How can a small protein grip a surface where greasy side chains lie among charged ones and exposed backbone? It must cover the nonpolar patches without stranding polar groups away from water. Ferrous iron transport protein A, from Gammaproteobacteria, poses this problem to a 64-residue minibinder with two helices.

The target sequence: MLDSQHARCRNKITLAREIGLDELPNGCGSEIRAVKGEGRVSRELLTLGLVPGVRVRVLRRGIGGDPLEIVAGGHPLCLRRDQSRMIRVVAASDES

The starting binder: MSDEKKKEIKWFEKIKKNSSKHIKEQKKKAKNEEEKKEVEKAAKSYDKLLKKYGKYIDKLLKED

Backbone model:
Amino acid sequence: MLDSQHARCRNKITLAREIGLDELPNGCGSEIRAVKGEGRVSRELLTLGLVPGVRVRVLRRGIGGDPLEIVAGGHPLCLRRDQSRMIRVVAASDES
Amino acid sequence: MSDEKKKEIKWFEKIKKNSSKHIKEQKKKAKNEEEKKEVEKAAKSYDKLLKKYGKYIDKLLKED
């Protein structure tokens, strides 16, 4: 019921739901809710420090949508699309 | 060359620098040999991604 308080970054998604990090708009931030999968990609993400509870912000994308530039836990890094799709974030997280 | 191409080149240089810095940070945080090996695998994955995008950047440079 508090989804309206989290619409600051994007207000087209008024319910707290999860999306792929690859769907988070440029300039928007969120919090990692989960990392999908148990294979090599998910292990790479854990190794890079991308775990549930970490705050992320999308800065920009390459022309083909790959790579995705983000700041995660205060550290700038880039991800492949197959990596960012596995990261589930809160759709209505506060950016400020 | 176009302003958009210049932005892509500068951005590519930025993400290369940031990726190297991030990998360095993760190597320092690795707690055991298994985590260190996983960081090395992640570093190789970054190198592959950046090499692929670097070929695109090289084409932009040649078009001028």
């Amino acid at each position: 019921m508090l989804d309206s308080q989290h619409a600051r970054c994007r207000n087209k998604i008024t319910l707290a739901r999860e999306i792929g990090l690859d769907e988070l708009p440029n300039g928007c931030g969120s919090e990692i809710r989960a990392v999908k999968g148990e294979g090599r990609v998910s292990r790479e993400l854990l190794t890079l420090g991308l775990v549930p509870g970490v705050r992320v912000r999308v800065l920009r994308r390459g022309i083909g949508g790959d790579p995705l530039e983000i700041v995660a836990g205060g550290h700038p890094l880039c991800l492949r699309r197959d990596q960012s799709r596995m990261i589930r974030v809160v759709a209505a997280s506060d950016e400020s | 060359m176009s302003d958009e191409k210049k932005k892509e080149i500068k951005w590519f240089e930025k993400i290369k620098k940031n990726s190297s810095k991030h990998i360095k940070e993760q190597k320092k945080k690795a707690k055991n040999e298994e985590e260190k090996k996983e960081v090395e695998k992640a570093a190789k994955s970054y190198d592959k991604l950046l090499k692929k995008y670097g070929k695109y950047i090289d084409k932009l440079l040649k078009e001028d």

All structures here, and all verdicts on binding, are computed rather than measured. Each mutant is built on and compared with the baseline, the best design so far. Target residues are labelled as such; all others are the binder's.

## Positions 8, 11 and 22

What does E8W + W11D + H22G do? In helix 1, Glu8 pairs with target Arg60, Trp11 covers target Arg60, Arg61, Gly62, Pro67 and Glu69, and His22 hydrogen-bonds to the target's Leu48 backbone.

The mutant scores far below the baseline and has no reliable pose. Replacing a broad ring with an acid beside target Glu69 may contribute.

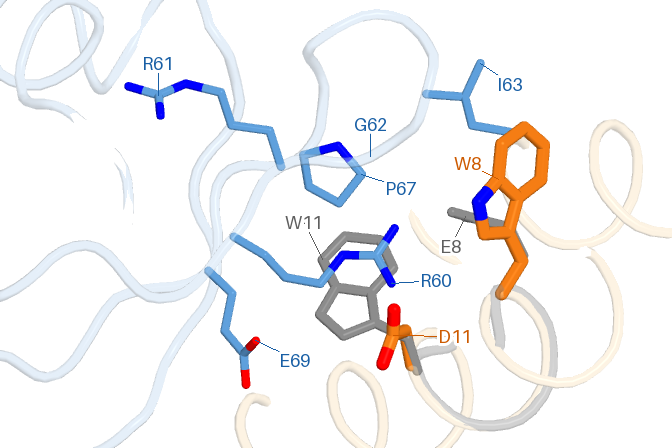
W11D and E8W overlaid on the earlier pose near target Arg60 and Glu69, with old side chains gray, new ones orange and target residues blue. These views use one predicted model apiece and draw its polar contacts as dashes; a bond that most other predictions lack is treated as absent in the text.

## Positions 22, 38 and 46

How does H22I + E38H + Y46N fare? His22 also touches target His75 and Leu77. In helix 2, Glu38 pairs with target Arg43, and Tyr46 lies against target Leu48 and Cys78.

It falls far below the baseline, with its placement uncertain. Losing two rings around target Leu48 is a plausible cause.

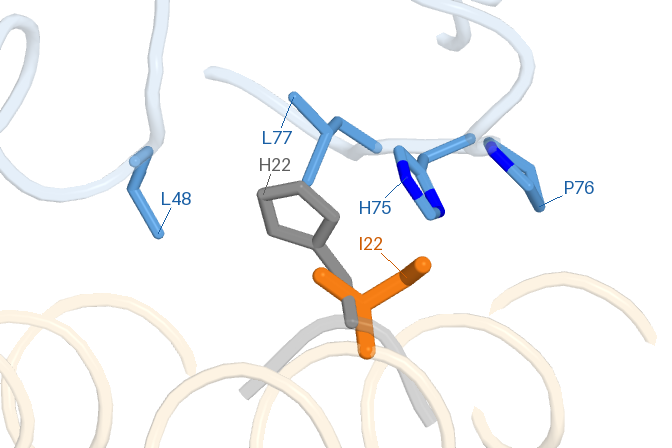
H22I beside target Leu48, His75 and Leu77.

## Positions 22, 26 and 38

What about H22V + Q26R + E38F, which changes the same histidine and glutamate along with Gln26, a residue grazing target Thr47 and Leu48?

This scores below the baseline. Arg26 bonds to the backbone of both, and Glu34 pairs with target Arg43 as Phe38 leans on it. Val22 retains only target Leu77, so the lost histidine contacts may outweigh the gains.

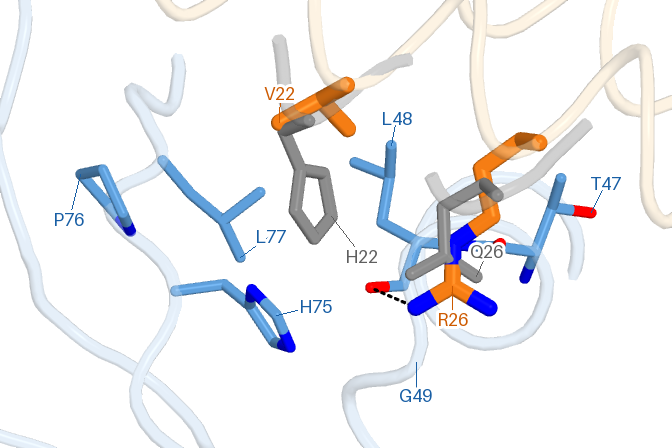
H22V and Q26R near target Thr47, Leu48 and Leu77.

## Positions 8, 45 and 53

What follows from E8D + S45A + Y53F? Glu8 reaches target Arg60, while Ser45 hydrogen-bonds to target Arg80 and Tyr53 to the target's Ile63 backbone.

The score drops far below the baseline, and no convincing complex emerges. Shortening an acid and deleting two hydroxyls may undo several polar links at once.

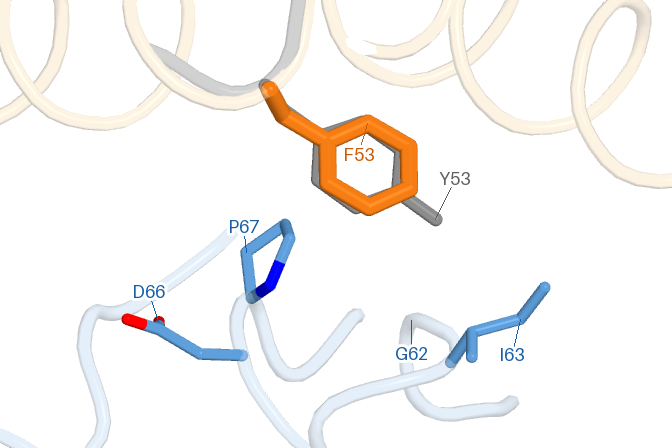
Y53F overlaid on the earlier pose near target Gly62, Ile63 and Pro67.

## Positions 15 and 49

Ile15 rests on target Glu69, and Leu49 on target Pro67, Cys78 and Arg80. Where does I15S + L49M land?

It lands far below the baseline. Serine offers less packing surface than isoleucine, but without a trustworthy pose the cause stays open.

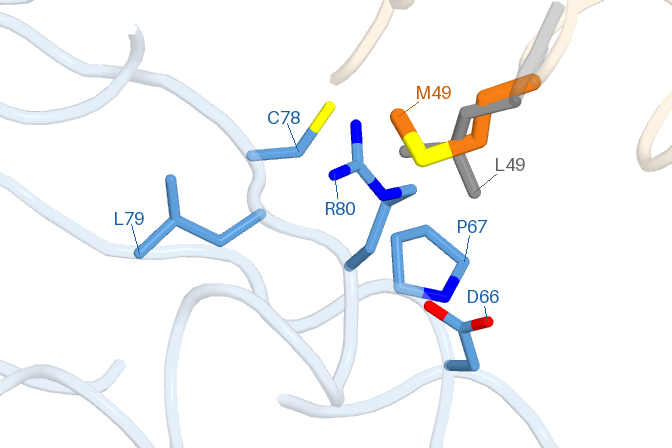
L49M overlaid on the earlier pose near target Pro67, Cys78 and Arg80.

## Positions 25, 29 and 42

What comes of E25R + K29E + A42F? Glu25 brushes target His75, Lys29 has no lasting partner, and Ala42 faces target Leu48.

The mutant scores far below the baseline and cannot be placed reliably. Phenylalanine may be too bulky for alanine's space.

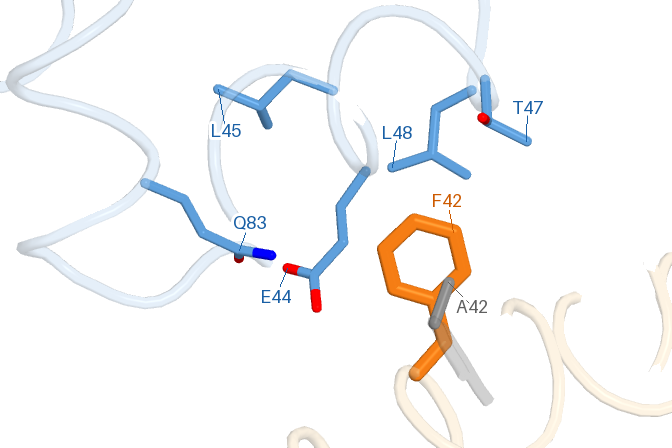
A42F among target Glu44, Thr47 and Leu48.

## Positions 7, 11 and 50

How does K7E + W11F + L50Q compare? Trp11 hydrogen-bonds to target Glu69, while Lys7 and Leu50 skim target Arg60 and Cys78, respectively.

It scores far below the baseline, with no settled pose. Phenylalanine lacks tryptophan's breadth and ring NH, which could matter, though its effect is not isolated.

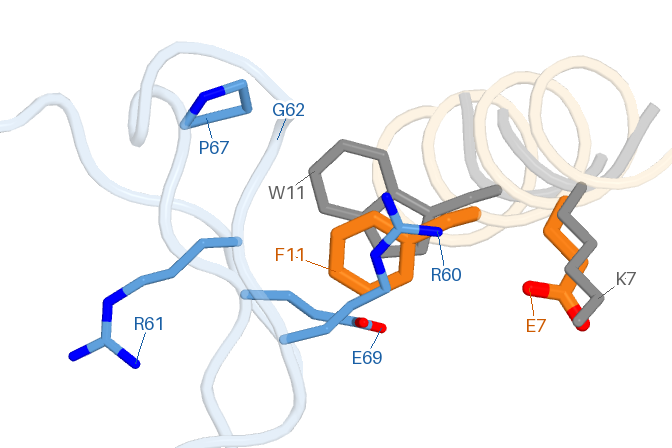
W11F and K7E overlaid on the earlier pose near target Arg60 and Glu69.

## Positions 15, 45 and 56

Ile15, Ser45 and Tyr56 meet target Glu69, Arg80 and Ile63, respectively. What does I15L + S45L + Y56F bring?

The result is far below the baseline, and the binding geometry is doubtful. Leucine cannot reproduce serine's hydrogen bond, one possible cost.

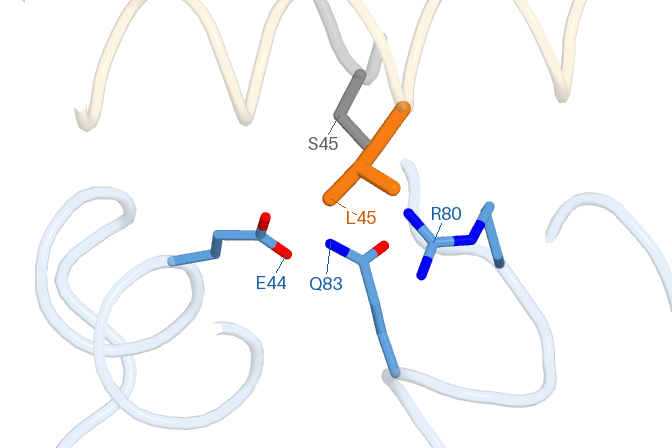
S45L near target Glu44, Arg80 and Gln83.

## Positions 38, 49 and 56

What happens with E38D + L49M + Y56Q, where the old residues meet target Arg43, the patch around target Cys78, and target Ile63?

This mutant scores above the baseline and replaces it. Asp38 keeps the salt bridge, now joined by Glu34, and packs against target Arg43 and Thr47. Met49 adds target Leu79, while Gln56 makes no steady contact. The added contacts may explain the gain, and suspicion for the earlier I15S + L49M loss shifts toward serine.

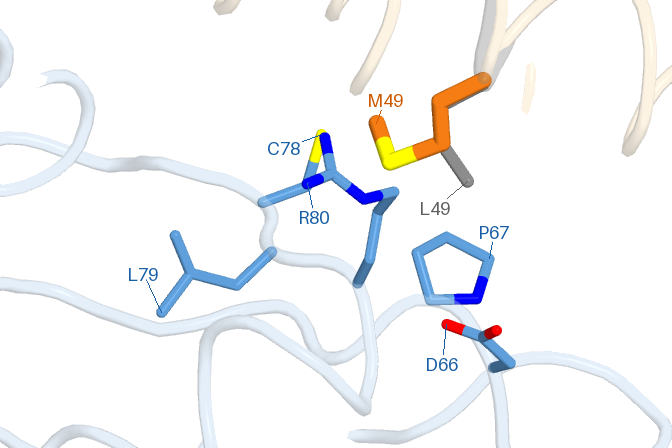
L49M against target Pro67, Cys78, Leu79 and Arg80.

## Positions 38, 46 and 49

Does D38N + Y46H + M49L change things? Asp38 pairs with target Arg43, Tyr46 now bonds to the target's Cys78 backbone, and Met49 packs nearby.

It scores about level, so the baseline stays. His46 and Leu49 preserve their predecessors' contacts. The salt bridges to target Arg43 vanish, perhaps offset by a new bond from Ser45 to target Glu44.

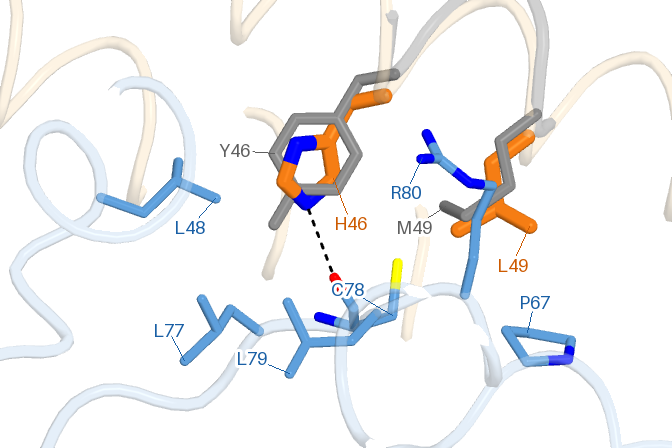
M49L and Y46H around target Leu48, Pro67 and Cys78.

## Positions 42 and 60

Ala42 now only grazes target Leu48, as Leu60 does target Ile63. What is the effect of A42V + L60Q?

Scoring above the baseline, this pair is carried forward. Val42 fits against target Glu44, Thr47 and Leu48, plausibly filling a space too small for phenylalanine. Gln60 remains marginal, but Gln56 bonds to the target's Ile63 backbone and Leu61 packs against that residue.

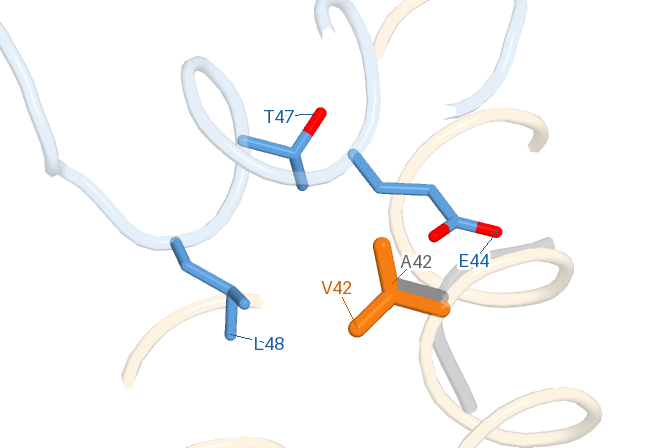
A42V beside target Glu44, Thr47 and Leu48.

## Positions 19, 27 and 57

What of S19N + K27Y + I57L? Ser19 lightly touches target Cys78, and the other two lack steady contacts.

The mutant scores below the baseline. Asn19 gains target Leu77 and a bond to the target's Cys78 backbone, but His22 loses target Leu77 and Leu61 loses target Ile63, possibly a poor trade.

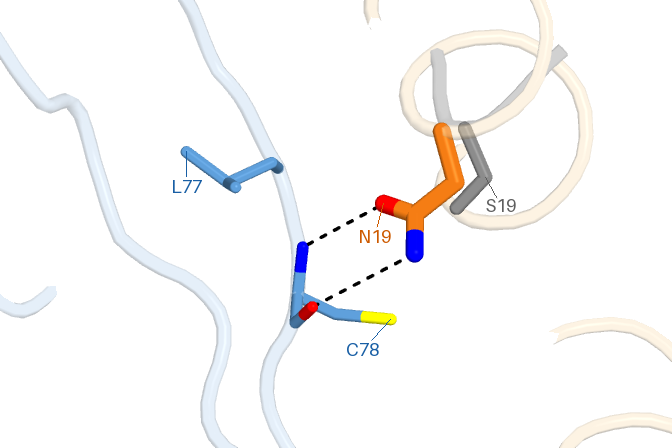
S19N next to target Leu77 and Cys78.

## Positions 41 and 59

Neither Lys41 nor Lys59 consistently touches the target. Does K41E + K59R matter?

The score is essentially unchanged, and the baseline stands. The replacements also find no steady partner, which probably explains the tie.

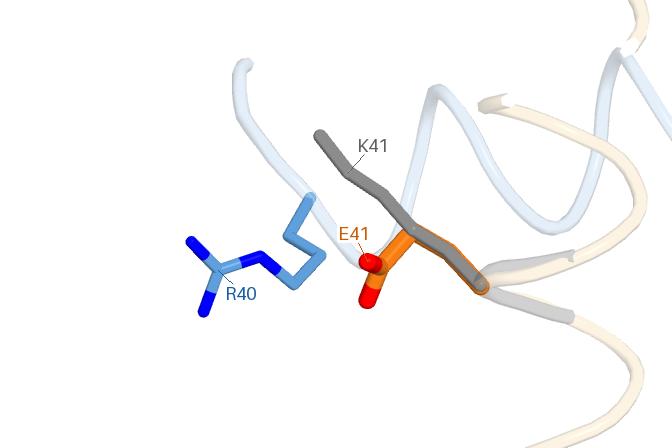
K41E with target Arg40.

## Positions 15, 26 and 35

How does I15S + Q26L + E35R perform? Ile15 lies on target Glu69 and Cys78, Gln26 skims target Thr47 and Leu48, and Glu35 has no regular partner.

It comes in below the baseline. Ser15 hardly reaches the target, Lys14 loses its salt bridge to target Glu69, and His22 loses its backbone bond. Isoleucine may help seat helix 1.

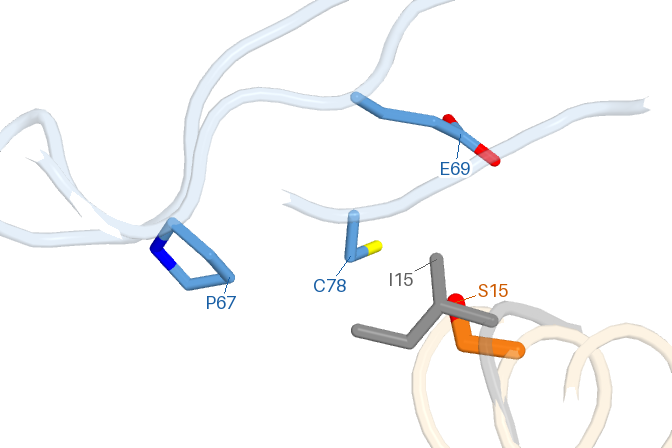
I15S near target Pro67, Glu69 and Cys78.

## Positions 8 and 46

Glu8 contacts target Arg60 and Ile63, and Tyr46 target Leu48 and Cys78. Where does E8Q + Y46I leave the design?

It ends up far below the baseline. Both replacements make only glancing contact, and positions 46, 53 and 56 lose their bonds to the target backbone. The missing charge, the missing ring or both are likely responsible.

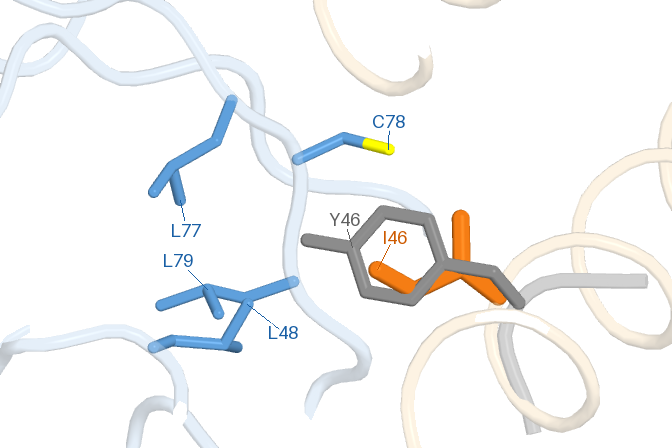
Y46I beside target Leu48 and Cys78.

## Positions 38, 41 and 50

What does D38H + K41E + L50F yield? Asp38 pairs with target Arg43, while Lys41 and Leu50 have no stable contacts.

It scores above the baseline and takes its place. Phe50 reaches target Cys78, Ser19 bonds to that residue's backbone, and His38 rests on target Arg43, which Glu41 brushes. Added packing may outweigh the lost salt bridges to that arginine.

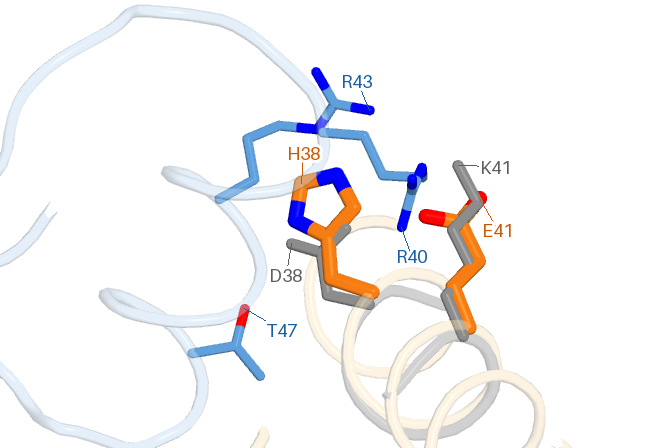
D38H and K41E near target Arg40, Arg43 and Thr47.

## Positions 19, 56 and 60

Ser19 meets target Leu77 and Cys78, while Gln56 and Gln60 meet target Ile63. How does S19N + Q56K + Q60L turn out?

The score is below the baseline. The replacements keep those contacts, and Met49 shifts from target Cys78 to target Pro67. The contacts offer no clear explanation, although both mutants containing Asn19 lose ground.

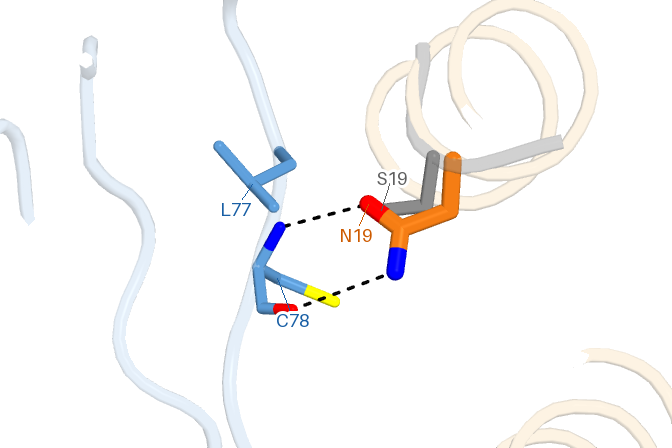
S19N alongside target Leu77 and Cys78.

## What does this target want?

The best design carries E38H + K41E + A42V + L49M + L50F + Y56Q + L60Q. It scores far above the start, and its interface is confidently predicted.

Its sequence: MSDEKKKEIKWFEKIKKNSSKHIKEQKKKAKNEEEKKHVEEVAKSYDKMFKKYGKQIDKQLKED

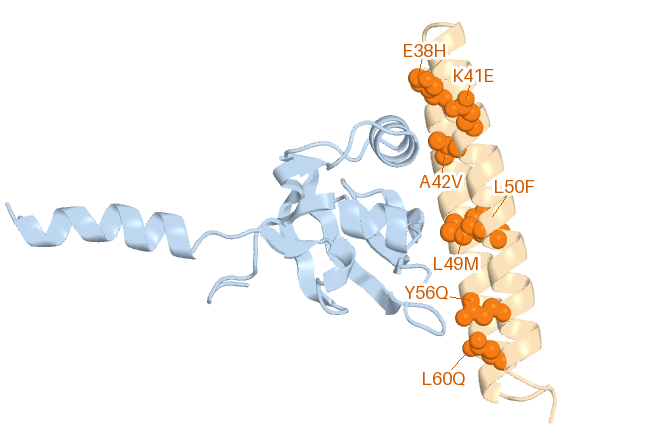
The final complex, with the target pale blue, the binder pale orange and side chains that differ from the start as orange spheres.

On helix 1, the predictions favor a long acid at position 8 for target Arg60, tryptophan at 11 and isoleucine at 15 around target Glu69, a small serine at 19, and histidine at 22 for the target's Leu48 backbone.

On helix 2, they favor compact valine at 42 against target Leu48 and a hydrogen-bonding serine at 45 for target Arg80. Around target Cys78, they favor tyrosine or histidine at 46, methionine or leucine at 49, and phenylalanine at 50. Tyr53 and Gln56 supply hydrogen bonds to the target's Ile63 backbone, while position 38 need not be acidic.

The predictions discourage shrinking Trp11 or Ile15, removing the rings at 22 and 46, stripping the hydroxyls at 45 and 53, or crowding position 42. Because every mutant combines mutations, each of these preferences remains an inference.